# Nanobody substitutions against a HicB-like antitoxin domain

The target was the HicB-like antitoxin of toxin-antitoxin system domain-containing protein from Alphaproteobacteria.

Target sequence: MTDYVAIIRKVEGTDYWVDVPDIPGCISNGKTIEEAKVNYREALALHMEYMTPTQTPRARSELTEEEFEDAVETYILSL

Starting nanobody, numbered sequentially rather than by an antibody scheme: QVQLQESGGGLVQPGGSLRLSCAASGTIVRLNFMGWYRQAPGKERELVASIFSTGTTGYAESVEGRFTISRDNVKNTLYLQMNSLKPEDTAMYYCRDFSYRSWGQGTQVTVSS

Every structure and binding outcome here was computed, and none was measured.

## T56L

Thr56, in the nanobody's CDR2, grazed the target's Asp15 and Asn29. The leucine mutant ranked worse than the starting design, which remained the incumbent. It could not be placed on the target with confidence. A larger, purely hydrophobic side chain may have been a poor match for those two polar neighbors.

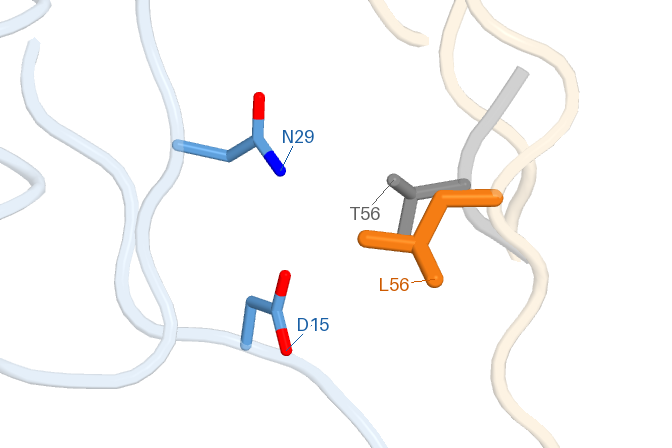
T56L near the target's Asp15 and Asn29, with the old side chain in gray, the new one in orange and target residues in blue. Dashes in these pictures mark polar contacts in a single prediction; only those that persist from model to model count as bonds in the text.

## G58E

Gly58 of CDR2 lay in marginal contact with the target's Gly13. Glutamate here was expected to hurt binding, and the incumbent stayed. With no reliable pose to inspect, one possible reason was that this spot beside the target's loop had little room for a side chain.

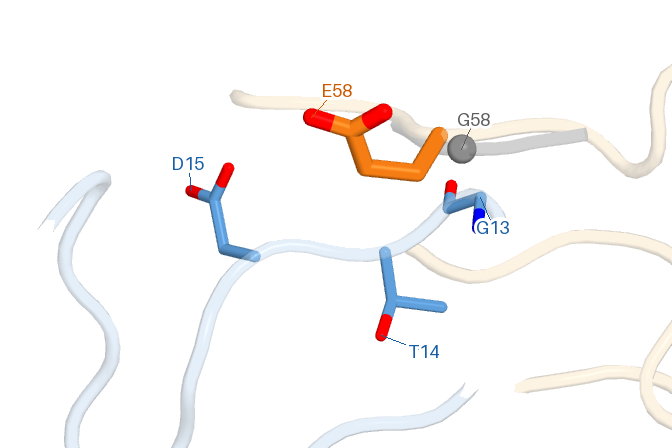
G58E beside the target's Gly13, Thr14 and Asp15.

## R30T/F52Y

Arg30 in CDR1 brushed the target's Gly25 and Leu46, while Phe52 in CDR2 rested against its Trp17 and Asn29. The double mutant underperformed the incumbent in silico. Its binding mode was uncertain, and the loss could not be divided between removing a positive charge and adding a ring hydroxyl.

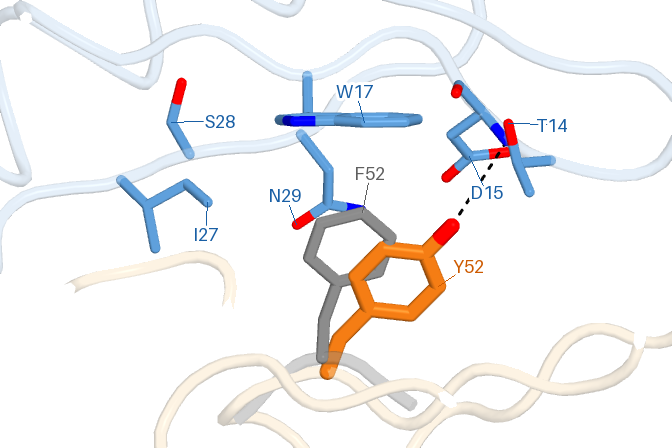
F52Y among target residues including Trp17, Ile27 and Asn29.

## G58N/F98Y

This mutant changed Gly58, at the fringe of the target's Gly13, together with CDR3's Phe98, which leaned on the target's Trp17. The pair was predicted to be damaging and was dropped. No dependable complex emerged. Either substitution could have been responsible, although neither mutant with a side chain at position 58 had matched the incumbent.

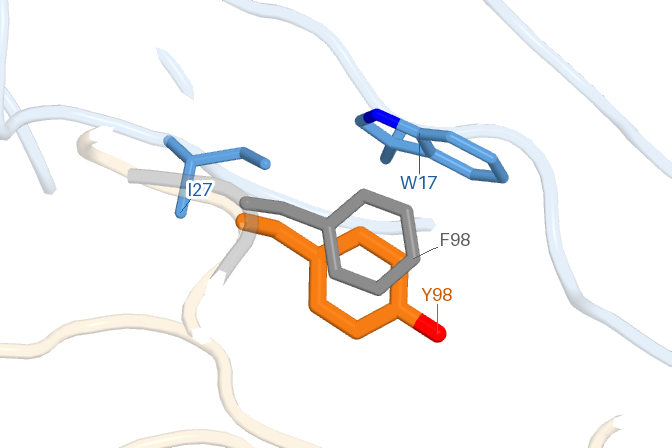
F98Y with the target's Trp17 and Ile27.

## F52T

Threonine replaced the Phe52 ring that lay against the target's Trp17 and Asn29. The mutant ranked far worse than the incumbent. Its position on the target was unresolved, but a short polar side chain probably could not cover the tryptophan as a phenyl ring did.

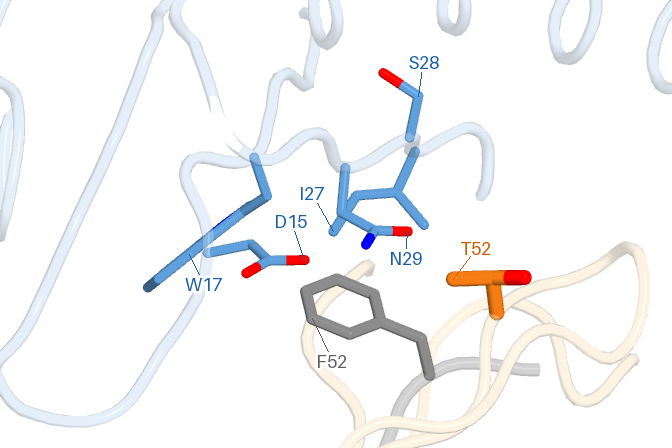
F52T near target residues including Trp17, Ile27 and Asn29.

## Y100S

Tyr100 in CDR3 sat against the target's Gly25. Serine was predicted to be tolerated, ranking about level with the incumbent without displacing it. Ser100 kept no consistent contact with the target, which suggested that the tyrosine ring had contributed little.

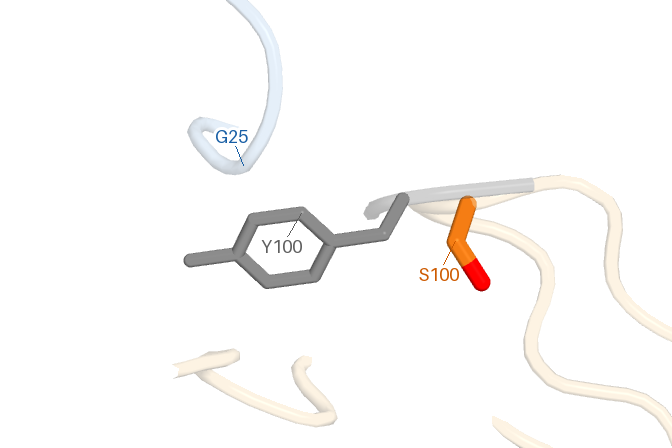
Y100S next to the target's Gly25.

## V29Q/S99H

The nanobody's Val29, in CDR1, had no lasting target contact. Ser99, in CDR3, nestled against the target's Gly25 and shared a backbone-to-backbone hydrogen bond with it. Together the substitutions outperformed the starting design by a wide margin in silico, and this mutant became the incumbent.

Gln29 likewise made no lasting contact. His99 hydrogen-bonded to the target's Asp19 and Gly25 backbone, and lay against Asp19, Gly25 and Ile27. Elsewhere, the nanobody's Phe33 reached the target's Thr14, Phe52 reached Ile27, and Arg101 reached Glu67. An imidazole can donate a hydrogen bond to a carboxylate while presenting a flat face to a hydrophobic neighbor, which suited this mixed patch. That made histidine the likelier source of the gain, but neither substitution was tried alone.

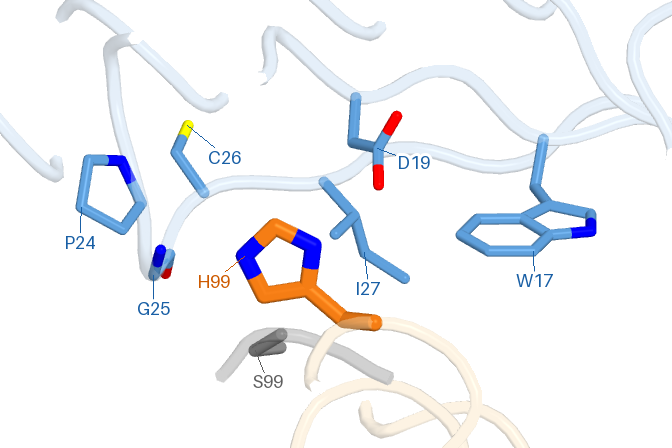
S99H among target residues including Asp19, Gly25 and Ile27.

## N32R

Asn32 in CDR1 hydrogen-bonded to the backbone of the target's Gly25 and touched its Ile27. Arginine was predicted to destabilize the complex severely, so V29Q/S99H stayed in place. Arg32 still met Ile27 but lacked the hydrogen bond, and the nanobody's Phe52 lost its Ile27 contact. The long side chain may have been too bulky to settle against this target loop.

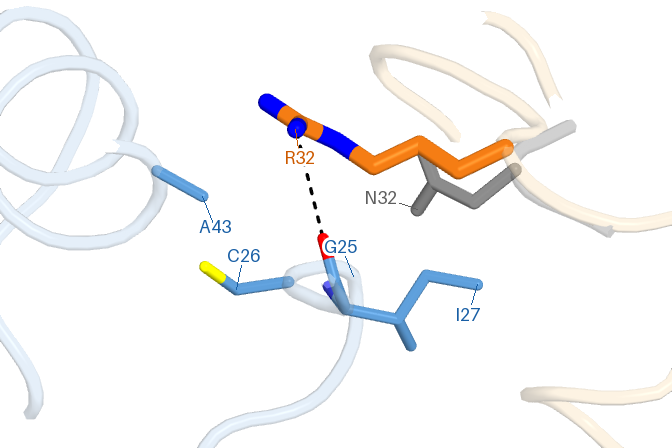
N32R with the target's Gly25, Cys26, Ile27 and Ala43.

## F52L

In the incumbent, Phe52 spanned the target's Asp15, Trp17, Ile27 and Asn29. Swapping it for leucine was expected to hurt greatly. The mutant had no trustworthy pose. Since leucine preserved hydrophobicity, the result suggested that the size and flatness of the ring mattered too.

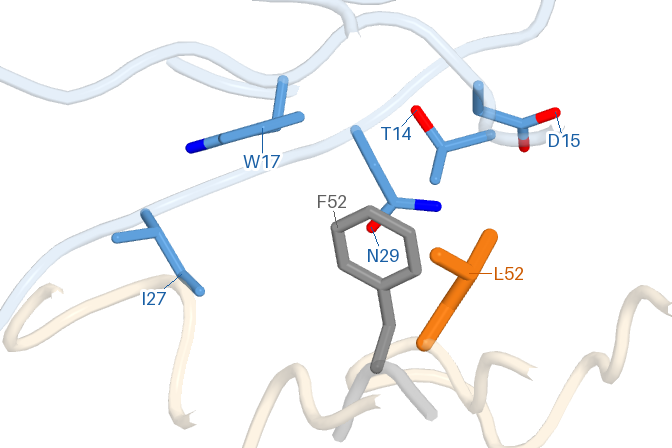
F52L facing the target's Thr14, Asp15, Trp17, Ile27 and Asn29.

## R101Y

Arg101 of CDR3 lay against the target's Glu67, close to the like charge of its Arg9. The tyrosine mutant fell far below the incumbent in the predicted ranking, and its placement was uncertain. Any relief from repulsion was perhaps outweighed by losing a flexible, positive side chain beside the target's acidic Glu66, Glu67 and Glu69.

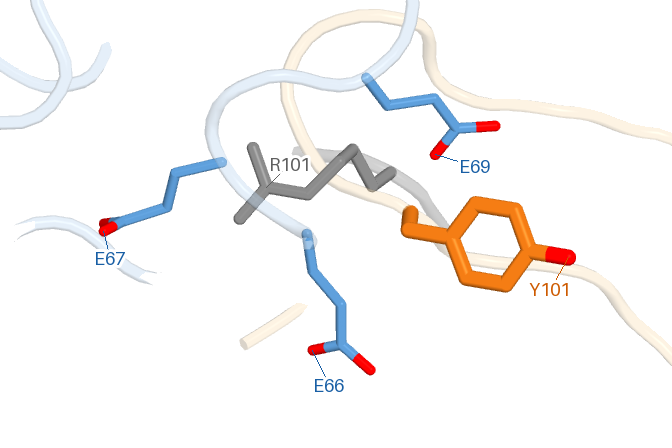
R101Y by the target's Glu66, Glu67 and Glu69.

## F98Y

Phe98, by then touching the target's Val11 as well as Trp17, was changed to tyrosine on its own. This ranked worse than the incumbent. Tyr98 retained both contacts while its surroundings shifted: the nanobody's Phe33 traded the target's Ile27 for Val11, Phe52 gained Thr14, and His99 no longer lay against Gly25. The hydroxyl may have been awkward in a hydrophobic setting, though the contacts did not clearly explain the decline.

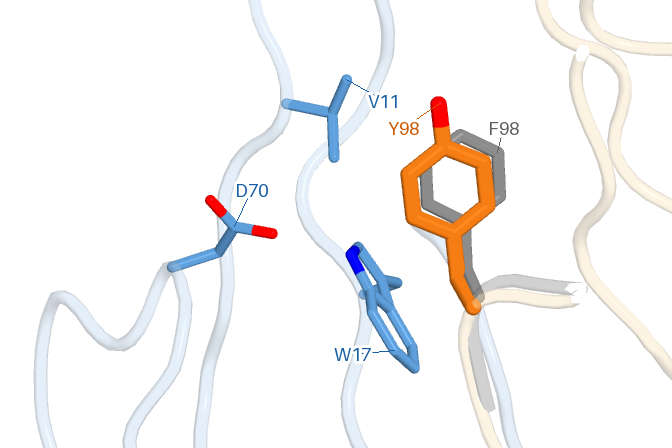
F98Y with the target's Val11, Trp17 and Asp70.

## F33Y/F52L

CDR1's Phe33 covered the target's Thr14, Trp17 and Ile27, and Phe52 shared the latter two while also meeting Asp15 and Asn29. Changing both was predicted to be highly damaging, and the incumbent held. No binding mode was well supported. F52L alone had already caused a large drop, so the mutant said little about tyrosine at position 33.

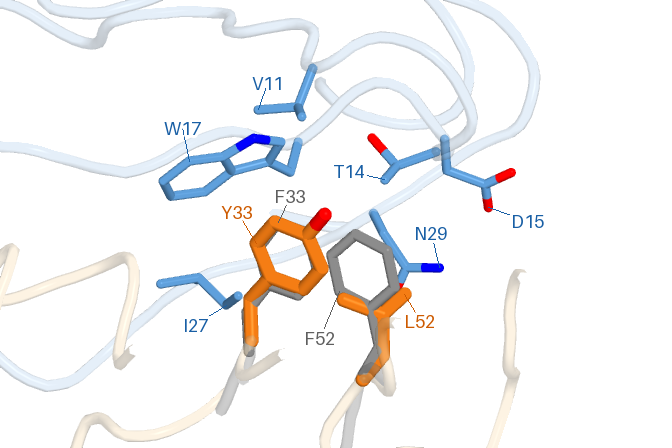
F33Y/F52L laid onto the earlier design's pose, near target residues including Thr14, Trp17, Ile27 and Asn29.

## F33L in the V29Q/S99H background

Here leucine alone replaced Phe33, the ring contacting the target's Thr14, Trp17 and Ile27. The mutant heavily underperformed the incumbent in silico and did not settle into a credible complex. As at position 52, a branched aliphatic side chain seemed a poor stand-in for a ring beside the tryptophan.

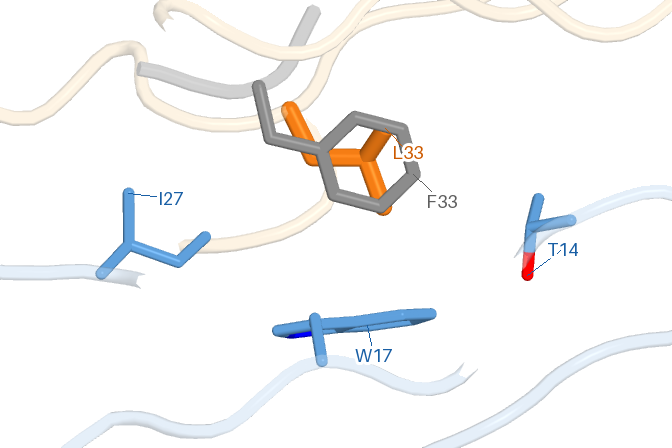
F33L against the target's Thr14, Trp17 and Ile27.

## F52Y

This substitution added only a hydroxyl to Phe52, whose ring bridged the target's Asp15, Trp17, Ile27 and Asn29. It was predicted to destabilize the complex substantially and was not kept.

Tyr52 held on to Asp15 and Asn29 but left Trp17 and Ile27, and the nanobody's Thr54 lost its hydrogen bond to Asn29. In CDR3, Arg96 gained a salt bridge to the target's Asp70, and Arg101 gave up Glu67 for a salt bridge to Glu69. Accommodating the hydroxyl apparently moved the ring off its hydrophobic partners, and the new charge pairs did not compensate.

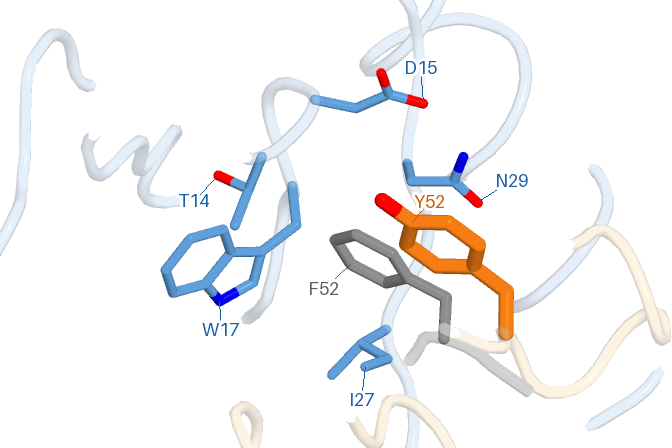
F52Y with the target's Thr14, Asp15, Trp17, Ile27 and Asn29.

## S50L/Y100L

Ser50 in CDR2 only skimmed the target's Thr14, and Tyr100 was by then similarly marginal at its Gly25. With leucine at both positions, the mutant ranked far worse than the incumbent and could not be positioned reliably. The earlier tolerance of Y100S made crowding at position 50 a plausible suspect, but the two effects were not separated.

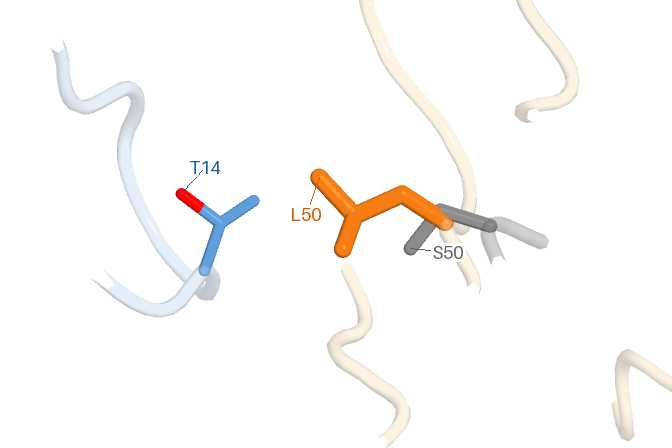
S50L next to the target's Thr14.

## T54S

Thr54 in CDR2 hydrogen-bonded to the target's Asn29. Serine, which keeps the hydroxyl and omits the methyl, was predicted to be strongly advantageous. The incumbent became V29Q/T54S/S99H.

Ser54 preserved the hydrogen bond. The nanobody's Asn32 now lay against the target's Gly25, Phe52 against Thr14, and Arg101 against Glu69. Meanwhile, Phe33 and Phe52 drew away from Ile27, and His99 kept its hydrogen bond to Gly25 but lost the accompanying packing. Removing the methyl may have let the nanobody seat more comfortably, although this exchange of contacts did not account for the size of the gain.

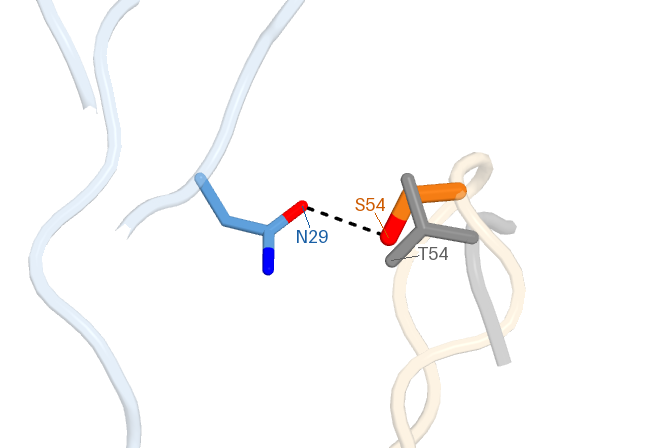
T54S beside the target's Asn29.

## N32Y

In the new incumbent, Asn32 fitted against the target's Gly25 and Ile27. Tyrosine was expected to hurt binding badly. Tyr32 touched the same two residues, but CDR2 loosened: Phe52 left the target's Thr14, and both Ser54 and Thr56 lost their hydrogen bonds to its Asn29. Taken with N32R, this suggested that extra bulk here disturbed the fit of the neighboring loop.

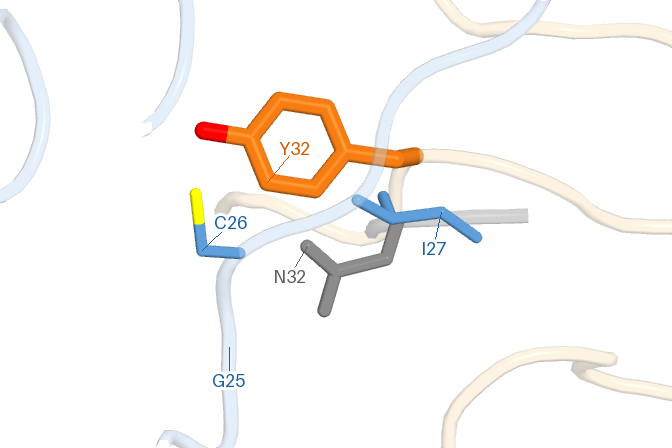
N32Y at the target's Gly25, Cys26 and Ile27.

## F33L in the V29Q/T54S/S99H background

Leucine was tried again at Phe33, whose target contacts had narrowed to Thr14 and Trp17. The mutant ranked far below the incumbent, with an uncertain pose. The ring thus seemed to matter even without Ile27, pointing to the Thr14 and Trp17 surface as the likely reason.

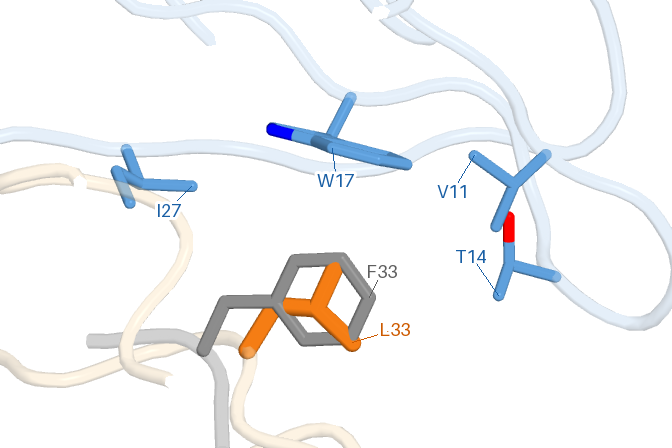
F33L near the target's Val11, Thr14, Trp17 and Ile27.

## H99N

His99 hydrogen-bonded to the target's Asp19 and Gly25 backbone while resting on Asp19 and Ile27. Asparagine was predicted to be very damaging, leaving the incumbent unchanged. The modelling yielded no convincing complex. Asparagine can also donate hydrogen bonds, so the reach and flat surface of the imidazole, which the original serine lacked as well, were probably important.

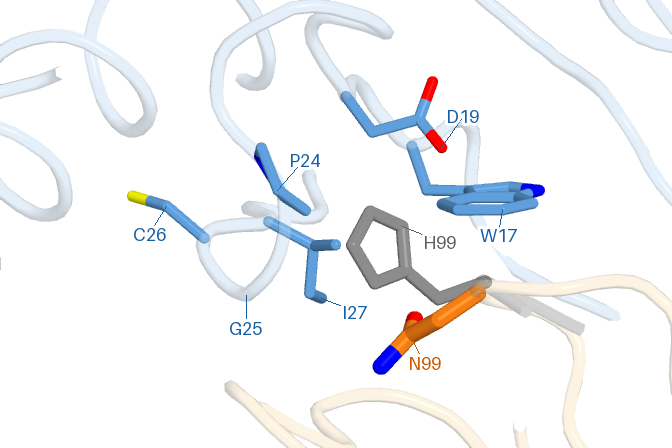
H99N laid onto the earlier design's pose, among target residues including Asp19, Gly25 and Ile27.

## The best design and what the target favored

The best design was V29Q/T54S/S99H, which ranked far better than the starting nanobody and had a confidently predicted interface.

Final sequence: QVQLQESGGGLVQPGGSLRLSCAASGTIQRLNFMGWYRQAPGKERELVASIFSSGTTGYAESVEGRFTISRDNVKNTLYLQMNSLKPEDTAMYYCRDFHYRSWGQGTQVTVSS

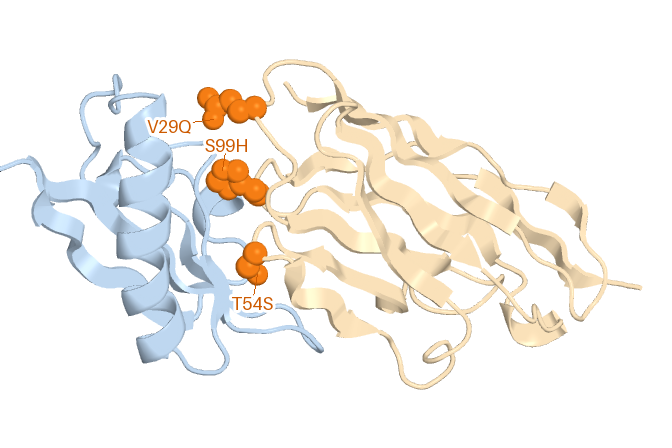
The whole final complex, with the target in pale blue, the nanobody in pale orange and the side chains that differ from the start as orange spheres.

The predictions favored three nanobody phenylalanines around the target's Trp17. Phe33 also touched Thr14, Phe98 touched Val11, and Phe52 extended across Thr14, Asp15 and Asn29. Position 52 accepted neither threonine, leucine nor tyrosine. Leucine at 33 was predicted to be very costly, and tyrosine at 98 plainly so.

Around that core, the models preferred polar side chains of the right size. Histidine at nanobody position 99 linked the target's Asp19, Ile27 and Gly25 backbone, though its gain was never separated from that of Gln29. Compact Asn32 fitted against the target's Gly25 and Ile27, while Arg30 hydrogen-bonded to the Gly25 backbone. Ser54 and Thr56 supplied hydrogen bonds to the target's Asn29, with serine clearly preferred to threonine at 54.

On the target's acidic flank, the predictions favored keeping positive charge. The nanobody's Arg101 lay along Glu66, Glu67 and Glu69 despite the nearby Arg9, and Arg96, which was never varied, formed a salt bridge with Glu69.

The results argued against shrinking or hydroxylating the core rings, adding bulk at 32, replacing His99 with asparagine and replacing Arg101 with tyrosine. Lightly contacting positions were not necessarily free to change, since every mutant that enlarged 50, 56 or 58 ranked worse, although only T56L and G58E did so alone. Of all the substitutions tried, only Y100S was predicted to make little difference.